# Nanobody variants against repressor protein C

The target was repressor protein C from Enterobacterales.

Target sequence: MNMSQKIRAIRKAEGLTQIKFCELTNIPLGTLKNYEGDHSSPGLSTILQITNHPKFEKYTLWLMTDKTAPESGQISPTLSPDGAEHKMSHHLGRKTG

Starting nanobody, numbered sequentially along its chain: EVQLVESGGGLVKPGGSLRLSCAASGRIFFIYIMAWFRQAPGKEREFVSAISGSGGTNYADSVKGRFTISRDNAKNSLYLQMNSLRAEDTAVYYCAAIELQPPGSPGTNTTYWGQGTLVTVSS

Computed backbone of the complex, before any changes:
């Protein structure tokens, strides 16, 4: 999944229309339509509106790195485009002795 | 506080290679998501690549197969190997560290930024 496809998956997992997602995230609707139509890649402001949002911050690790850490509250959307997010490791930097 | 210092930028011809480095100081490097962003003239800062503490990686489509992100947790360092460079890769490249909030926290995630290092791809 590219970044645009992941953003769409987050929106759909939360049961949101494009309009409602834009209202929550302050992303312009035309901008979101361009991302979901594969016309452009998300910029920093779009990424931060999602990663810094209380409703969506739980997807930050997955959005950025394809990993999840459910023990730390970091999850992926439950939507299944065929099948990559269920392969991800649960690591979030817990490799200390 | 996390402090990030990028290095390794410069002028390179199309098709060339550069390796960027980011030295992180302060607290625990391996807990953070480490990332590279870039900002070309007249454009918004955009995602390039990210790596988790466990080594999970992601790349923007425009750099997949050409760029490789890596981290050295012992040295608190992040790297970006950039191969097959193109004119459109010309930008200031920024190191970022993203500190995640615990579940149910009223706060937001915190992003720390370096000062940037300029990469110019020109003949």
């Amino acid at each position: 999944m590219n970044m645009s496809q992941k953003i769409r998956a987050i929106r759909k997992a939360e049961g949101l229309t494009q309009i409602k997602f834009c209202e929550l995230t302050n992303i312009p609707l035309g901008t979101l339509k361009n991302y979901e139509g594969d016309h452009s890649s998300p910029g920093l402001s779009t990424i931060l509106q999602i990663t810094n949002h209380p409703k969506f911050e739980k997807y930050t690790l997955w959005l950025m790195t394809d990993k999840t850490a459910p023990e730390s509250g970091q999850i992926s959307p439950t939507l299944s485009p065929d099948g990559a997010e269920h392969k991800m490791s649960h690591h979030l930097g817990r490799k200390t002795g | 506080e996390v402090q990030l210092v990028e290095s390794g930028g410069g002028l390179v011809k199309p098709g060339g290679s550069l390796r960027l480095s980011c030295a992180a100081s302060g607290r625990i490097f391996f807990i953070y998501i480490m990332a590279w962003f870039r900002q070309a003239p007249g454009k918004e800062r955009e995602f390039v690549s990210a790596i988790s503490g466990s080594g999970g990686t992601n790349y923007a489509d425009s750099v997949k197969g050409r760029f490789t992100i890596s981290r050295d947790n012992a040295k608190n360092s992040l790297y970006l190997q950039m191969n097959s460079l193109r004119a459109e890769d010309t930008a200031v490249y920024y190191c970022a560290a993203i500190e995640l909030q615990p579940p149910g926290s009223p706060g937001t995630n915190t992003t720390y930024w370096g000062q940037g290092t300029l990469v110019t791809v020109s003949s």

All structures and outcomes below came from computational prediction, and none was measured.

## CDR2 beside the target's Thr65 and Lys67

The first mutant, Ser54Thr, scored level with the starting design, which remained the baseline, the design to beat. Ser54, in the binder's CDR2 loop, only grazed the target's Lys67, and threonine did the same. The swap kept a small hydroxyl side chain and added a methyl group, offering the lysine little that was new.

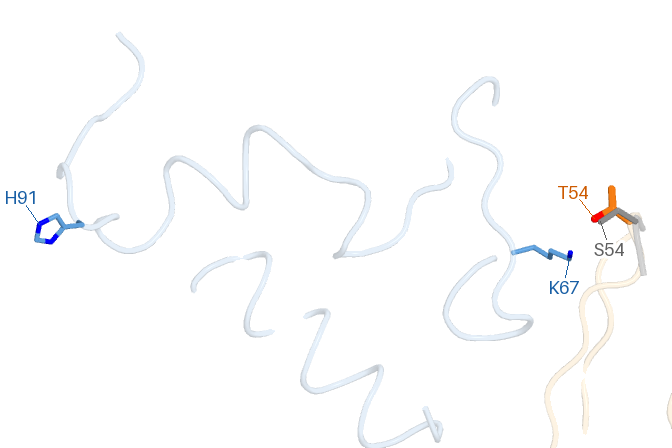
Ser54Thr near the target's Lys67 and His91, with the old side chain in gray, the new one in orange and target residues in blue. These views use one predicted model apiece and draw its polar contacts as dashes; a bond that most other predictions lack is treated as absent in the text.

Ile51Tyr, also in CDR2, left the predicted stability of the complex about the same and was not kept. Both side chains made only glancing contact with the target's Thr65, so the larger aromatic ring apparently found no extra surface to cover.

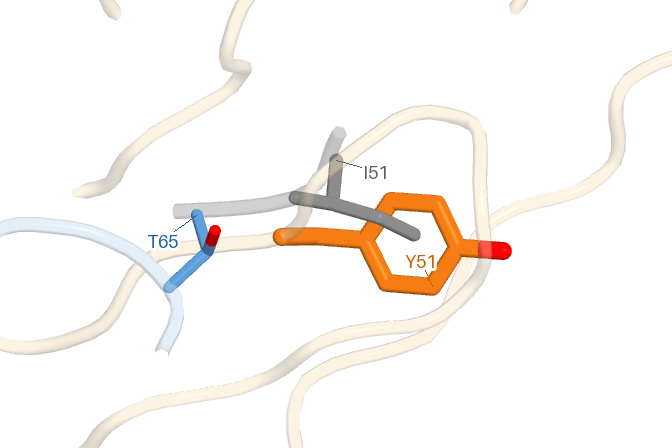
Ile51Tyr beside the target's Thr65.

Ser54Asp was predicted to stabilize the complex and became the baseline. Where serine had hardly reached the target's Lys67, aspartate rested against it, although the binder's Phe47 lost its contact with the target's Ile47. No salt bridge appeared in this model. Still, neutral threonine had made no difference here, which suggested that a negative charge near the lysine was the useful feature.

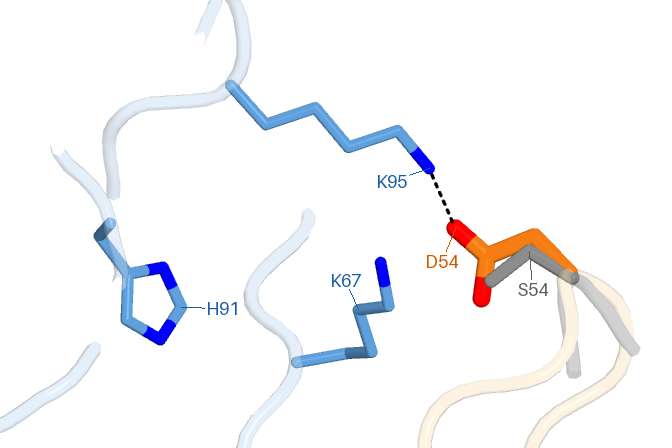
Ser54Asp with the target's Lys67, His91 and Lys95.

## The surface around the target's Thr60 and Met64

In CDR3, Leu100Ile scored on a par with the baseline, and leucine stayed. Isoleucine preserved the contacts with the target's Thr60 and Gln74 and added Leu61. Elsewhere, the binder's Asn58 gained a hydrogen bond to the backbone of the target's Met64, while its Thr57 and Asp61 lost theirs to the target's Thr65 and Asn2, respectively. The gains and losses may have cancelled out.

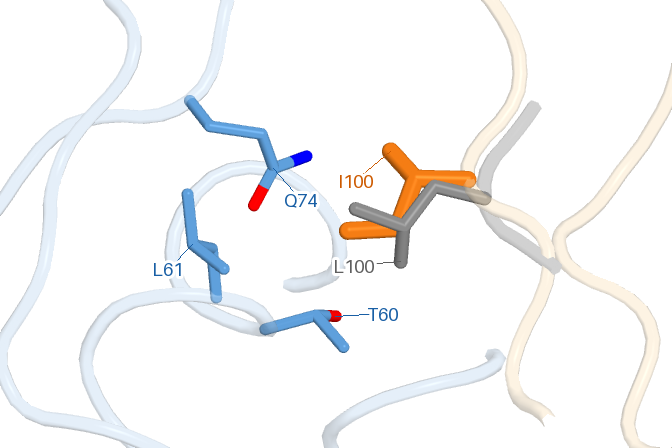
Leu100Ile among the target's Thr60, Leu61 and Gln74.

Ile98Asn was predicted to destabilize the complex severely and was discarded. Ile98 in CDR3 had lain against the target's Met64, as had the binder's Phe37, Phe47 and Ala50. The mutant could not be placed reliably on the target, so its contacts were unknown. Asparagine is close to isoleucine in size but polar, and it probably made a poor member of this hydrophobic cluster.

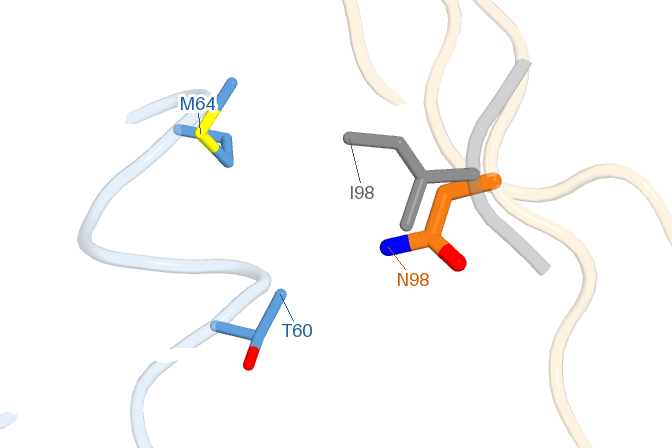
Ile98Asn, overlaid on the baseline's pose, with the target's Thr60 and Met64.

A mutant combining Ala50Phe, Gly56Asp and Asn109Tyr scored far below the baseline and was dropped. In CDR2, Ala50 had touched the target's Met64, and Gly56 had skimmed its Thr65 and Lys67. In CDR3, Asn109 had formed hydrogen bonds to the target's Thr60 and the backbone of Thr51. No dependable arrangement emerged for the mutant. The rings could have crowded position 50 or disrupted the bonds at 109, but the three effects could not be separated.

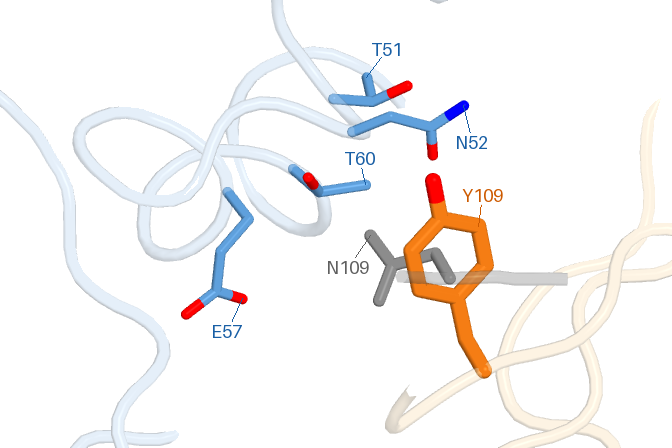
Asn109Tyr, superimposed on the baseline's pose, near the target's Thr51, Asn52, Glu57 and Thr60.

The CDR2 swaps Ala50Tyr, Ser52Glu and Asp54Tyr together brought a large predicted destabilization, and none was retained. The original residues had met the target's Met64, Thr65 and Lys67, respectively, whereas the mutant's position on the target was uncertain. All three side chains grew, and position 54 lost its charge, making both crowding and weaker attraction to the lysine plausible causes.

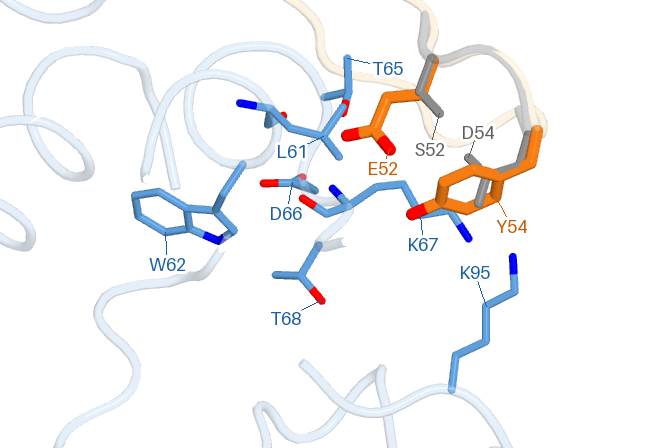
Asp54Tyr and Ser52Glu, laid onto the baseline's pose, with target residues including Leu61, Thr65 and Lys67.

## CDR3 facing the target's Thr51 to Glu57

Gln101Arg scored far above the baseline and was carried forward alongside Asp54. Glutamine had only brushed the target's Glu57, but arginine formed a salt bridge with it. Its length and positive charge seemed well matched to a carboxylate that the shorter, neutral amide scarcely reached. The gain came even though the binder's Thr57 lost its backbone hydrogen bond to the target's Thr65, and the binder's Pro103 lost contact with the target's Gly73.

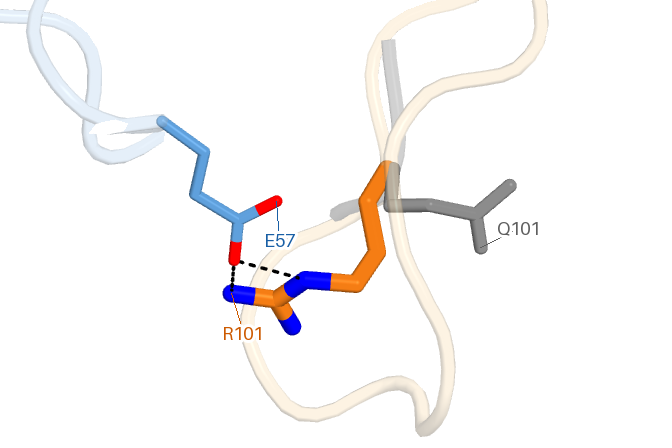
Gln101Arg opposite the target's Glu57.

Tyr32Trp, Asp54Thr and Ile98Arg, made together, scored below this new baseline and were set aside. Position 32 in CDR1 had no consistent target contact with either ring, and Thr54 gave up most of the contact with the target's Lys67. Arg98 left the target's Met64 to form hydrogen bonds with its Asn52 and the backbone of its Thr51.

Although some packing was gained elsewhere, the binder's Arg101 lost its salt bridge, Thr108 lost contact with the target's Asn52, and Asn109 lost its bond to the target's Thr51. Arg98 may therefore have taken partners from its own neighbors, though it was never tested alone. New hydrogen bonds had to be weighed against the contacts that disappeared.

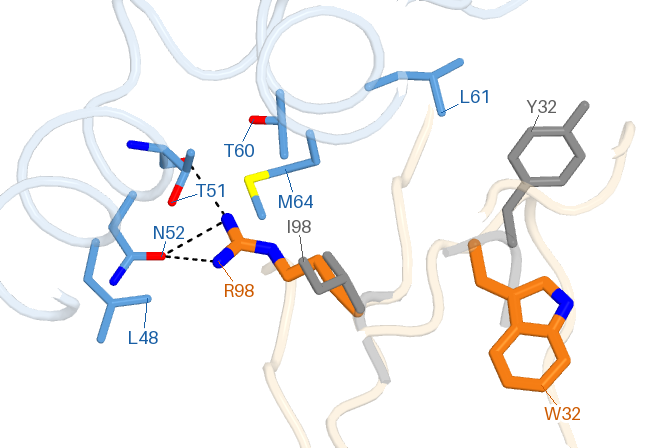
Ile98Arg and Tyr32Trp with target residues including Thr51, Asn52 and Met64.

## CDR2 and CDR3 along the target's Thr60 to Lys67

The combination of Ala50Arg, Asp54Glu and Leu100Asp fell far below the baseline and went no further. Ala50 and Asp54 had contacted the target's Met64 and Lys67, and Leu100 its Thr60 and Gln74, but the mutant gave no trustworthy pose for comparison. Glutamate at least preserved the charge at position 54. The other two swaps put charges where nonpolar side chains had packed, making them the likelier, though unproven, causes.

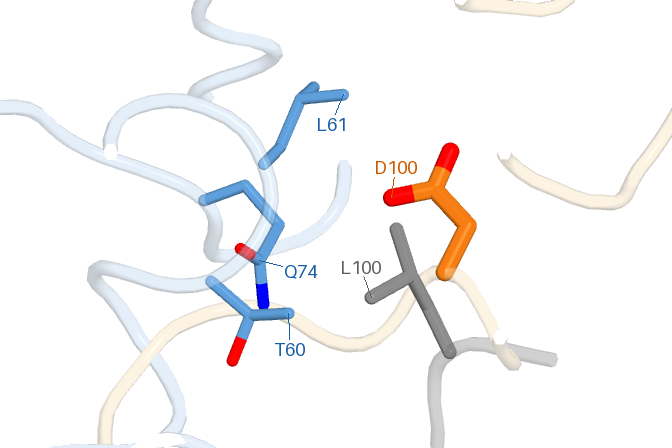
Leu100Asp, placed on the baseline's pose, beside the target's Thr60, Leu61 and Gln74.

On its own, Ala50Pro was predicted to destabilize the complex greatly, so alanine remained. Proline still touched the target's Met64 and also reached Thr65. However, the binder's Asn58 lost both its packing against Met64 and its hydrogen bond to the backbone of the target's Leu63, and the binder's Asp61 lost its bond to the target's Asn2. Proline restricts the backbone and lacks an amide hydrogen, so it may have distorted the strand leading into CDR2.

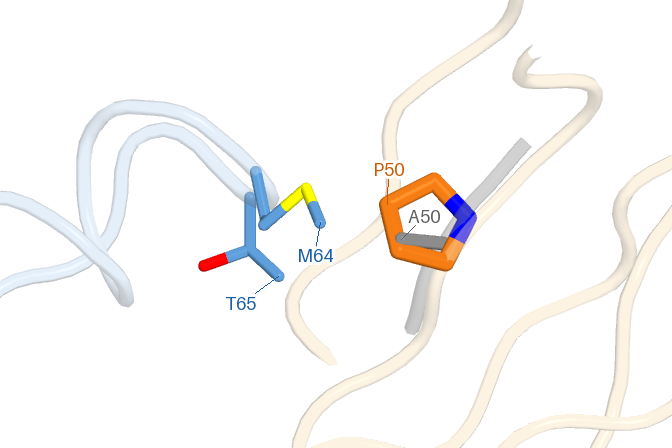
Ala50Pro next to the target's Met64 and Thr65.

The mutant carrying Phe30Ser, Gly56Gln and Glu99Arg scored above the baseline and replaced it, with all three swaps kept. Neither position 30 in CDR1 nor position 99 in CDR3 held a steady target contact before or after. Gln56, by contrast, lay against the target's Thr65 and Lys67, which glycine had barely reached, and the binder's Asp54 now formed a salt bridge with that lysine. Meanwhile, the binder's Asn58 lost its bond to the target's Leu63, and Pro103 parted from the target's Ser72. A better fit around Lys67 was the most visible explanation, but indirect effects of the other two swaps could not be excluded.

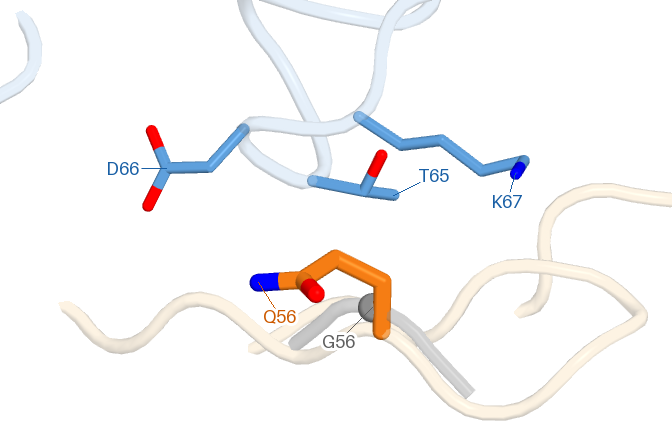
Gly56Gln alongside the target's Thr65, Asp66 and Lys67.

Gln56Leu, Thr57Asn and Leu100Tyr were jointly predicted to destabilize the complex by a wide margin and were rejected. In the baseline, Gln56 had covered the target's Thr65 and Lys67, Thr57 had lightly touched its Thr65 and Asp66, and Leu100 had sat against its Thr60 and Gln74. The mutant could not be positioned with confidence. Losing a polar group beside the lysine or fitting a bulky ring at position 100 might have mattered, but there were no contacts to settle the question.

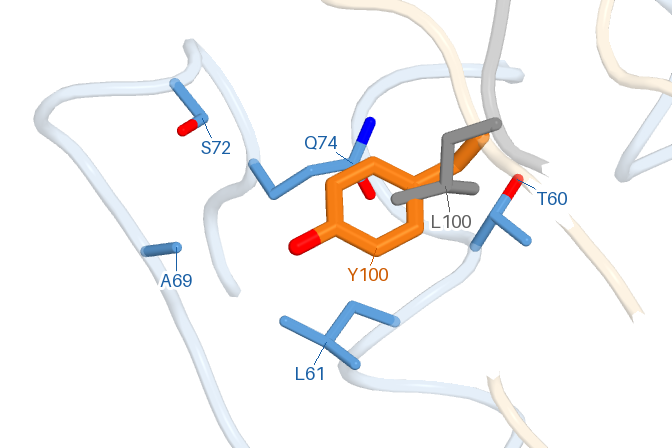
Leu100Tyr, overlaid on the baseline's pose, with target residues including Thr60, Leu61 and Gln74.

## Polar contacts at the target's Thr51, Thr60 and Thr65

Asn109Leu scored far below the baseline and was not adopted. Asparagine had linked CDR3 to the target's Thr60 and the backbone of Thr51, and with leucine no reliable pose was found. Leucine has roughly the same shape, but its side chain cannot form hydrogen bonds, so this single swap pointed to the importance of the amide.

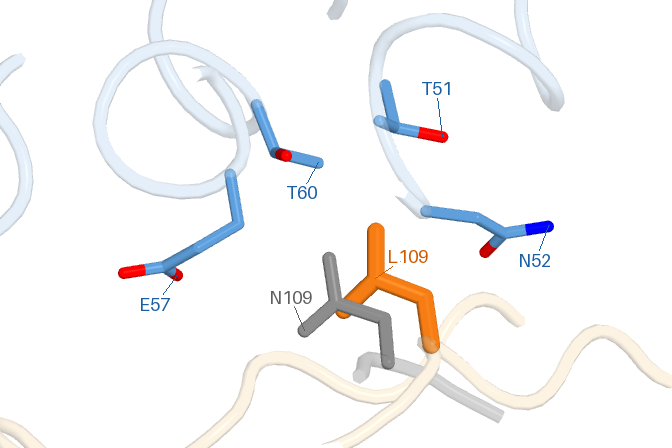
Asn109Leu, set onto the baseline's pose, among the target's Thr51, Asn52, Glu57 and Thr60.

At the same position, Asn109Pro was predicted to destabilize the complex, though less severely, and asparagine again stayed. Proline replaced the hydrogen bonds with packing against the target's Glu57 and Thr60. The binder's Pro103 regained contact with the target's Ser72, but Arg101 lost its salt bridge to Glu57. Both swaps at 109 were thus consistent with a need for hydrogen bonding, although the contacts did not establish why proline was tolerated better than leucine.

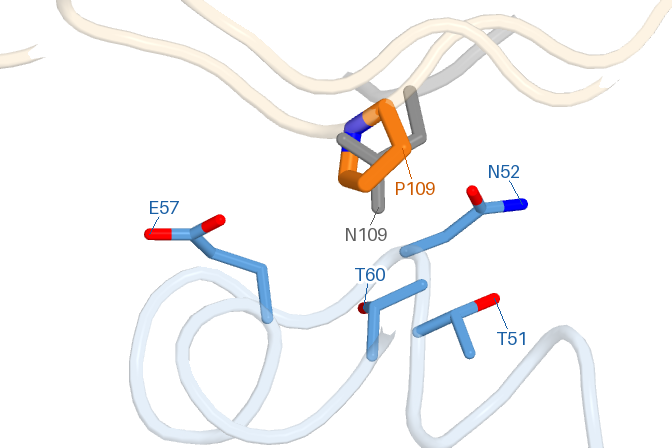
Asn109Pro with the target's Thr51, Asn52, Glu57 and Thr60.

Ser52Lys in CDR2 scored far below the baseline and was discarded. Serine had fitted against the target's Thr65, whereas lysine contacted its Leu61. The binder's Asp54 lost both its packing and its salt bridge with the target's Lys67, and framework Glu44 lost a hydrogen bond to the backbone of the target's Ser45. New contacts with the target's Asp66 and Ser72 evidently did not compensate. A long, positive side chain probably disturbed the neighboring charge pair, through bulk, charge or both.

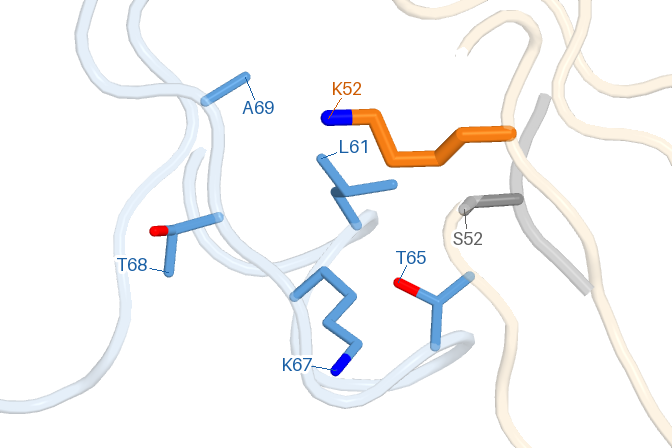
Ser52Lys near target residues including Leu61, Thr65 and Lys67.

## The interface as a whole

The best design of the series carried Phe30Ser, Ser54Asp, Gly56Gln, Glu99Arg and Gln101Arg. It scored far above the starting nanobody, and its interface was predicted with confidence.

Its sequence was: EVQLVESGGGLVKPGGSLRLSCAASGRIFSIYIMAWFRQAPGKEREFVSAISGDGQTNYADSVKGRFTISRDNAKNSLYLQMNSLRAEDTAVYYCAAIRLRPPGSPGTNTTYWGQGTLVTVSS

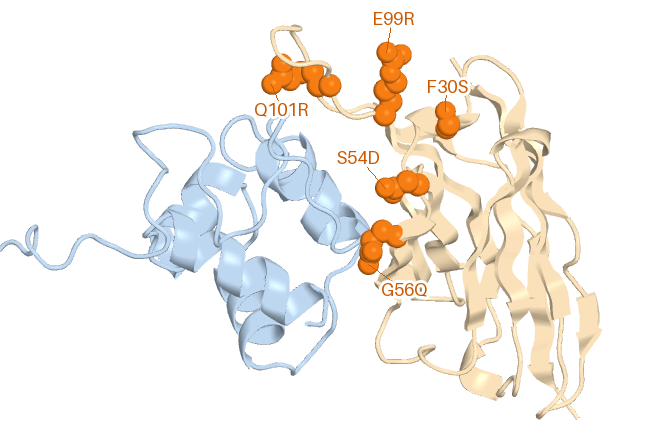
The whole final complex, with the target in pale blue, the binder in pale orange and the side chains that differ from the start as orange spheres.

The predictions favored a binder that surrounded the target's Met64 with nonpolar side chains: Phe37, Phe47, a small Ala50 and an aliphatic Ile98. Nearby, the binder's Phe37, Arg45 and Trp113 met the target's Leu44, and its Glu44 formed hydrogen bonds with the target's Ser45, although these framework positions were never varied. At binder position 100, leucine and isoleucine served about equally well.

Around that core, the predictions favored matched polar partners. These were arginine at 101 for the target's Glu57, aspartate at 54 for its Lys67, asparagine at 109 for its Thr51 and Thr60, and a small serine at 52 beside its Thr65. Glutamine at 56 also appeared to fit, but was favored only as part of a combination.

The clearest things to avoid were a polar replacement for Ile98, proline at 50, lysine at 52 and loss of the hydrogen-bonding side chain at 109. Large residues at 50 were also suspect, though they were tried only alongside other swaps. Overall, the predictions favored adding complementary charges at the rim while preserving the hydrophobic center and the hydrogen bonds of Asn109.